Mutations in a nanobody designed against a Shewanella DUF2057 family protein

The target was a DUF2057 family protein from Shewanella, or possibly one domain of it. The site spanned strands, loops and helices, and mixed charged with hydrophobic side chains. All structures and outcomes described here were computed, and none was measured experimentally.

Target sequence: MKAQHIVLYSILLLMASQVQGASLSVGDNLKIESINGQRVNAQEVELKEGIHMVALKFSDFYVINAEDSGWVRSEPLFTRVQIEQGEAVMLQTHPLHSEEEAQEFLEDPVVNLVSNKRADGRQMLMNQSQIVTHLLQGK

Starting nanobody: QVQLVESGGGLVQVGGSLRLSCVVSGSITSGYIIGWYRQAPGKRREMVADILSRGRKLYAGSVKGRFTISRDNAKKTSYLQMNNVKPEDTGVYYCRLITLGDYWGQGTQVTVSS

Modelled complex:
């Protein structure tokens, strides 16, 4: 046990010491689907500093009453995240307590941006049609 | 480059009214959220009112029924109409614009006197 534990611990430490940059994570009702067009499907990713186009998916389960319940899921929702070196950023929804609140959230989704290096902010999430229109109008 | 400039702050008596304006300049795309936040002395900045990208308006419970947010898209201006003001409404009021970016104005002071 000691020898195997020490070697595994040393390997993990070496791998951790080689990892640099920032991180992006999301709350439990979100998943990071892609970063800059590359599929990742994760709750947390390490990223280099800079601007990243992030696609998220919302998925949560709501109990309506004793006999009714259901999933609320979104299409991919896009946003742009600027990350500083060494920054940990988390994107999360405000508390959503019912299917109705989740559906209202999805009609005009905005998430909170929480950071260890800068003041908390908010990020608008855009569906594919909106993000394409936004990019074409912004060049 | 997006810039936000607030105006209309000042001294107002309890129960009075005041109208704040926020002019947005620079290149902005369609589909943005614009709103008002405030910071009282010794407190954290809090949301007062938002207009979401599709036009839905949200208000903090403490101002609902007293404040009205609006915007004039042609003038790129948002307004916060403050009616029946109370001492707890005193603070610096900030305009905020949310797109894929997050922008703040410099703030305008509102002081409610008895």

In the starting model, binder L100 in CDR3 lay against target T79, R80, M126, I131 and H134, while binder I98 ran along target R122 to M124. In CDR2, binder D50 formed a salt bridge with target R122, and binder residues 52 to 54 met target D108. CDR1 reached target V110, H134 and Q137.

(1) The first mutant changed T to L at position 29, D to Y at 50, I to Y at 98 and L to S at 100, and was predicted to bind far worse than the starting design. It could not be placed reliably on the target. Tyrosine lacks the charge that had paired with target R122, and serine offers little hydrophobic surface to target M126 and I131, so either loss may have contributed.

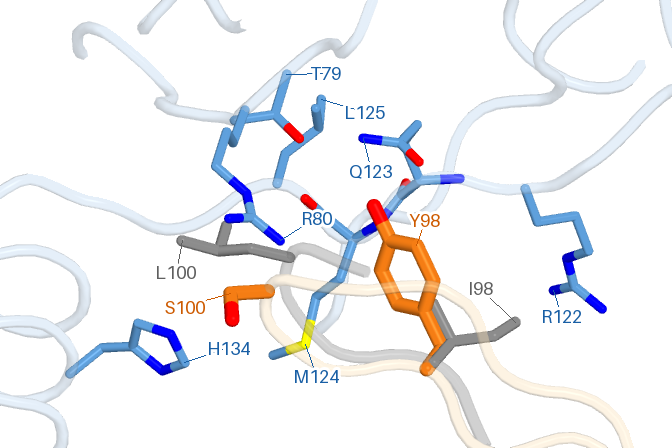
L to S at position 100 and I to Y at 98, laid onto the earlier pose near target R80, M124 and H134, with old side chains gray, new ones orange and target residues blue. Dashes in these pictures mark polar contacts in a single prediction; only those that persist from model to model count as bonds in the text.

(2) Changing L to F at position 58, I to H at 98, T to N at 99 and L to F at 100 was predicted to strengthen binding greatly. Binder F100 reached target M53 and F78 in addition to leucine's packing partners, suggesting that the ring filled this hydrophobic patch better. Binder H98 added hydrogen bonds to target Q123 and the M124 backbone, and binder F58 newly met target H94 and R122. The nanobody shifted, losing the salt bridge from its D50. All four mutations were carried forward, their separate contributions unresolved.

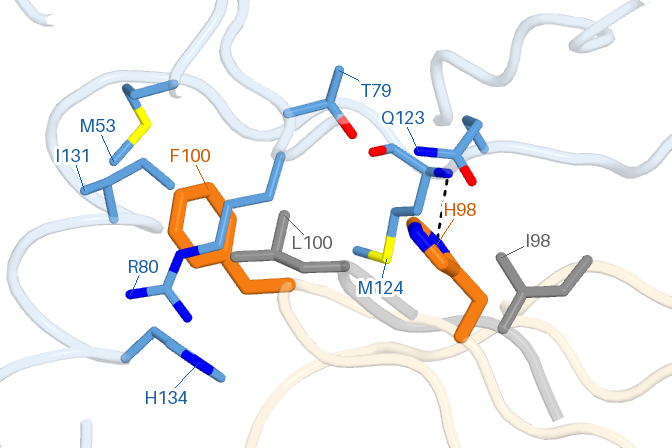
L to F at position 100 and I to H at 98, with target M53, Q123, M124 and I131.

(3) The modelled interface improved on mutant 2 with G to R at position 31, I to V at 33, L to T at 52 and K to T at 57. Where glycine had only grazed target M124, binder R31 rested against it, paired with target D108 and hydrogen-bonded to the target backbone at P109 and L125. The smaller binder residues at 33 and 52 still touched target V110, position 57 stayed outside the interface, and the binder's D50 salt bridge returned. Filling the space at position 31 may have helped. This became the best design so far.

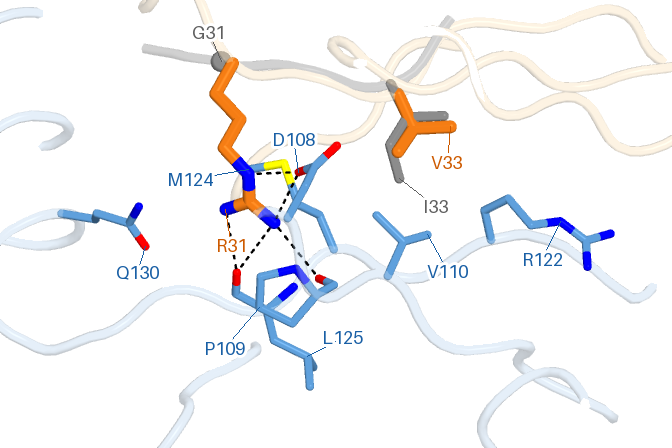
G to R at position 31 and I to V at 33, with target D108, P109, V110 and M124.

(4) Mutating S to I at position 27, V to I at 33, D to K at 50 and N to I at 99 was predicted to destabilize the complex severely relative to mutant 3. No dependable pose emerged. Isoleucine at 33 had been accommodated earlier, whereas lysine at 50 would put a positive charge beside target R122, making repulsion a plausible cause.

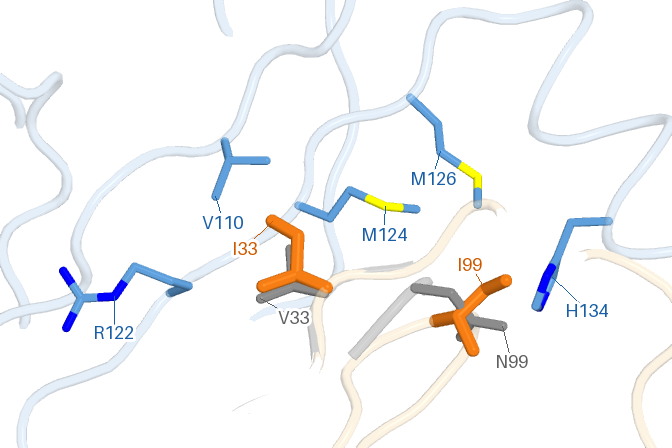
V to I at position 33 and N to I at 99, laid onto the earlier pose near target V110, R122 and M124.

(5) The combination of S to Q at position 27, Y to F at 32, D to Y at 50 and R to I at 54 was predicted to be strongly deleterious, and its placement was uncertain. In mutant 3, binder D50 and R54 had formed salt bridges with target R122 and E107, respectively. Neither uncharged replacement could do so, which may explain the result.

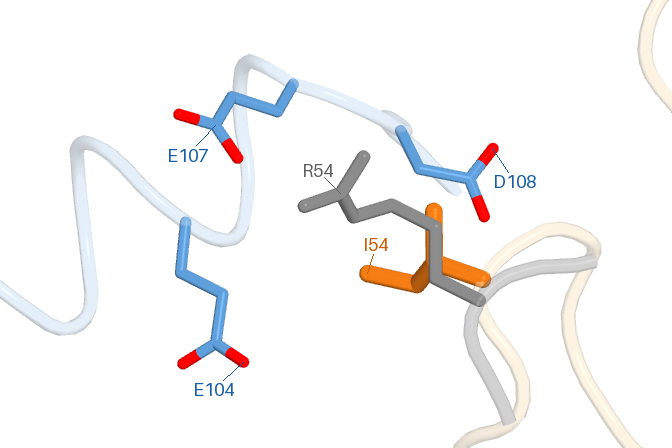
R to I at position 54, laid onto the earlier pose near target E104, E107 and D108.

(6) With I to K at position 28, Y to L at 32, R to N at 54 and F to L at 100, the nanobody was predicted to bind far worse than mutant 3. Without a trustworthy pose, the cause could only be inferred. The mutations removed both the positive charge facing target E107 and the ring that had reached target F78.

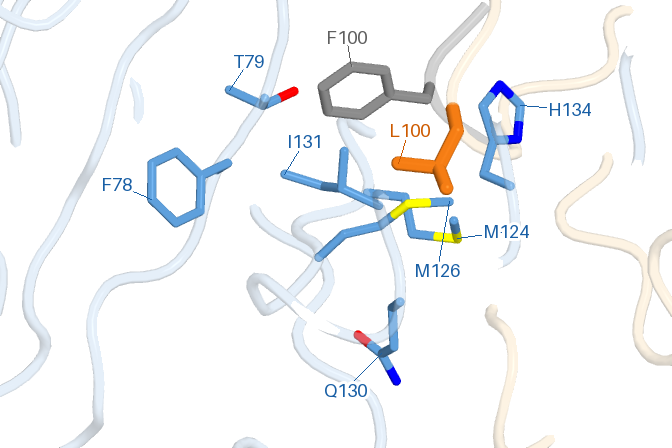
F to L at position 100, laid onto the earlier pose near target F78, M126 and I131.

(7) A single mutation, T to S at position 29, was predicted to be neutral. Threonine had only brushed target H134 and Q137, and serine made no consistent contact, so the methyl group apparently mattered little. Binder R31 also lost its hydrogen bonds to the target backbone, while binder S53 gained one to target D108. Mutant 3 remained the best design so far.

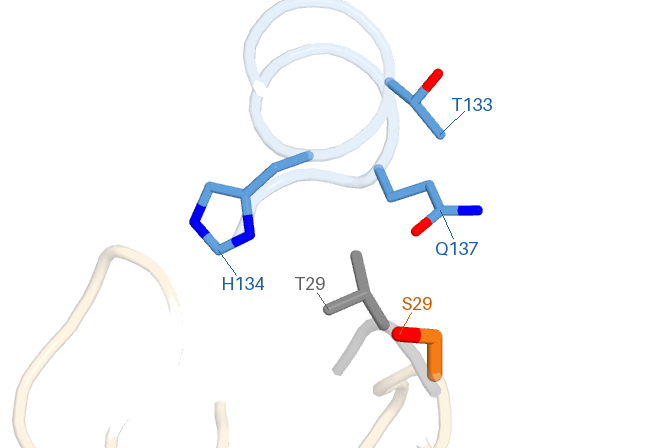
T to S at position 29, with target T133, H134 and Q137.

(8) The modelled interface deteriorated sharply with S to R at position 27, D to G at 50, F to Y at 58 and F to M at 100. The new contacts could not be established. Glycine removed the acidic partner of target R122, and flexible methionine may have filled the hydrophobic patch less well than a rigid ring.

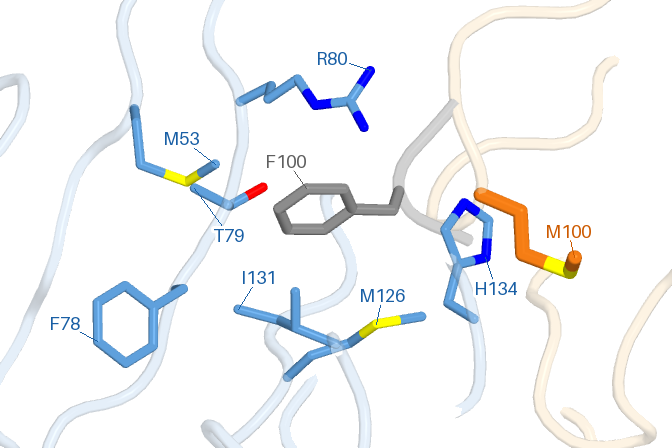
F to M at position 100, laid onto the earlier pose near target M53, F78 and I131.

(9) On its own, F to Y at position 58 was predicted to be beneficial relative to mutant 3. Both rings lay against target R122, as aromatic side chains often do with arginine. No new hydrogen bond appeared, so the contacts did not explain the gain. The tyrosine was carried forward in the new best design so far.

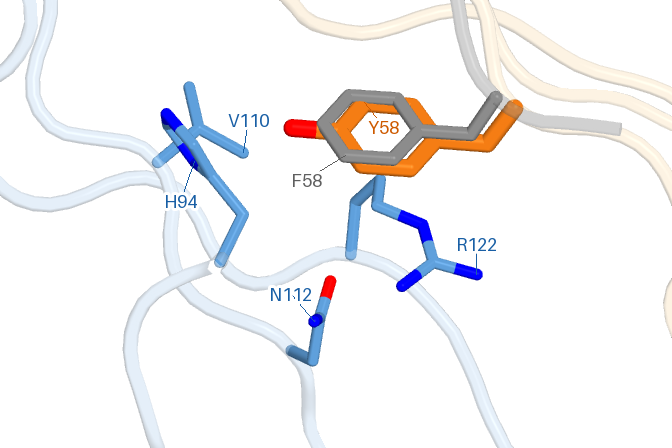
F to Y at position 58, with target H94, V110, N112 and R122.

(10) Changing T to I at position 52, R to K at 54, N to D at 99 and G to D at 101 left predicted binding about level with mutant 9. Binder I52 kept the contact with target V110, and binder K54 preserved the salt bridge to target E107. The new aspartates at 99 and 101 paired with target K139 and R80, respectively, but the cost of stripping water from these charges may have offset any benefit. The mutations were not retained.

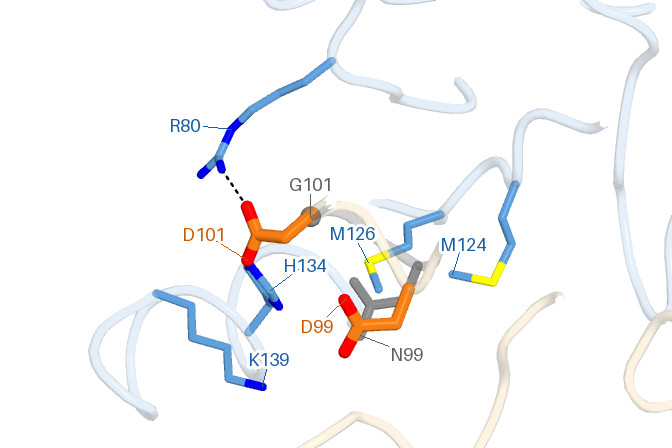
N to D at position 99 and G to D at 101, with target R80, H134 and K139.

(11) Together, R to F at position 31, V to Q at 33, H to F at 98 and G to K at 101 were predicted to weaken binding. Binder F31 lay against target M124, M126 and Q130 without arginine's polar bonds, and binder Q33 traded contact with target V110 for hydrogen bonds to the target backbone. Binder F98 kept histidine's packing but lost its hydrogen bonds. That loss, or the new lysine's approach to the like-charged target R80, may have been responsible.

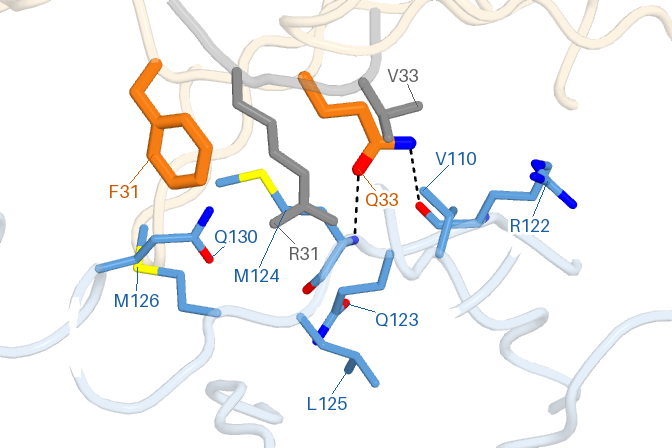
R to F at position 31 and V to Q at 33, with target V110, R122, M124 and M126.

(12) A mutant carrying R to E at position 31, V to I at 33, S to T at 53 and F to Y at 100 was predicted to bind far worse than mutant 9. The nanobody moved on the target. Its E31 could not pair with the acidic target D108, and its Y100 no longer reached target M53, F78 or I131. Charge repulsion and a hydroxyl ill suited to the hydrophobic patch were both plausible causes.

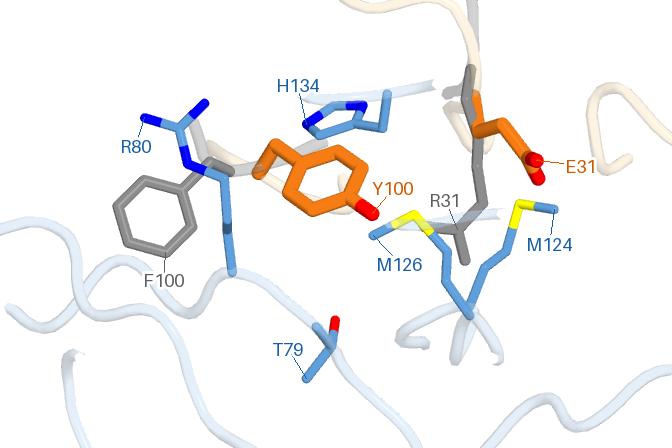
F to Y at position 100 and R to E at 31, with the old binder laid onto the new pose near target R80, M124, M126 and H134.

(13) Mutating I to F at position 28, R to I at 54, R to K at 56 and Y to F at 58 was predicted to destabilize the complex greatly. Binder I54 touched target D108 but lacked the salt bridge to target E107, and binder residue 56 moved from target H94 to the D108 backbone. In the altered pose, binder R31 also lost its salt bridge. Poorer charge pairing probably compounded the removal of the favored tyrosine.

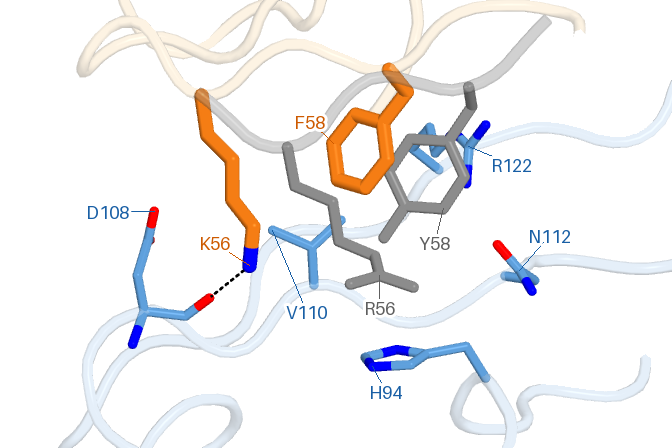
Y to F at position 58 and R to K at 56, with target H94, D108, V110 and R122.

(14) The set of Y to F at position 58, H to Q at 98, N to D at 99 and F to L at 100 was predicted to be deleterious relative to mutant 9. Binder Q98 kept the hydrogen bond to the target M124 backbone but lost that to Q123, and binder L100 fell short of target F78. These losses may have added to the cost of reverting position 58.

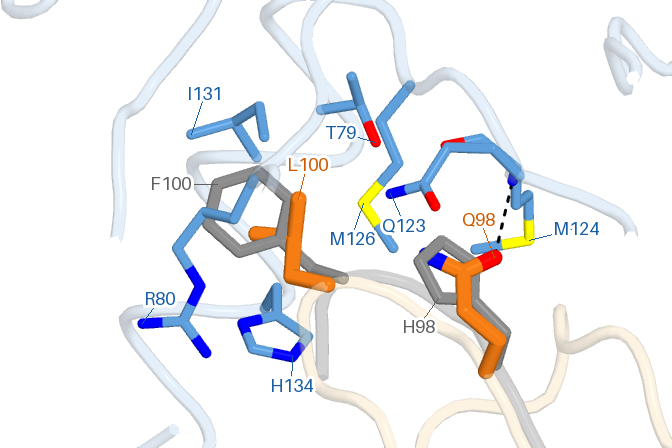
F to L at position 100 and H to Q at 98, with target Q123, M124, M126 and I131.

(15) Changing R to L at position 31 was predicted to be neutral, and was not carried forward. Leucine gave up the salt bridge and backbone hydrogen bonds but nestled against target M124, M126 and Q130, while binder T52 and R56 gained hydrogen bonds to target D108. These contacts apparently compensated, suggesting that a positive charge at 31 was dispensable.

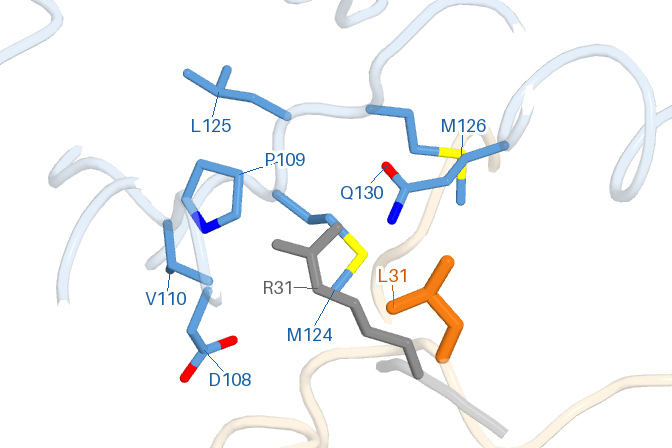
R to L at position 31, with target D108, M124, M126 and Q130.

Mutant 9 was the best design overall. It combined the mutations of mutants 2 and 3 with tyrosine at position 58, had a confidently modelled interface, and was predicted to bind far better than the starting nanobody.

Final sequence: QVQLVESGGGLVQVGGSLRLSCVVSGSITSRYVIGWYRQAPGKRREMVADITSRGRTYYAGSVKGRFTISRDNAKKTSYLQMNNVKPEDTGVYYCRLHNFGDYWGQGTQVTVSS

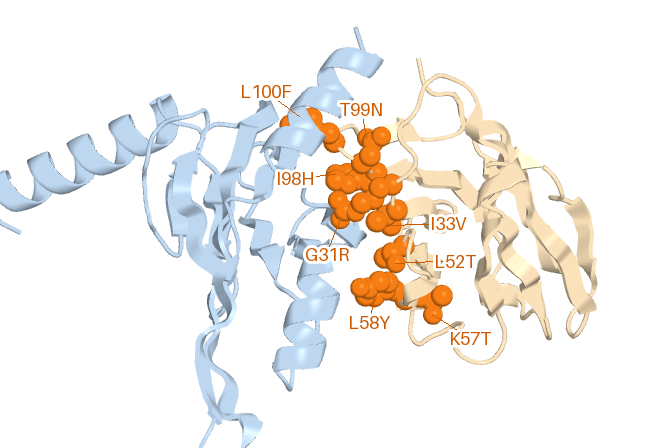
The whole final complex, with the target pale blue, the binder pale orange and side chains that differ from the start as orange spheres.

For this target, the predictions favored phenylalanine at binder position 100, against target M53, F78, M126 and I131, and a hydrogen-bonding histidine at 98, beside target Q123 and M124. Around target R122 they favored aspartate at binder position 50 and tyrosine at 58, the latter being the only gain isolated by a single mutation. Binder position 54 suited arginine or lysine opposite target E107, and position 31 accepted arginine or leucine against target M124. Extra salt bridges from CDR3 brought no net predicted gain. On evidence from combined mutations, the predictions argued against replacing binder D50, removing the positive charge at 54, placing an acid at 31, or putting a smaller or more polar side chain at 100.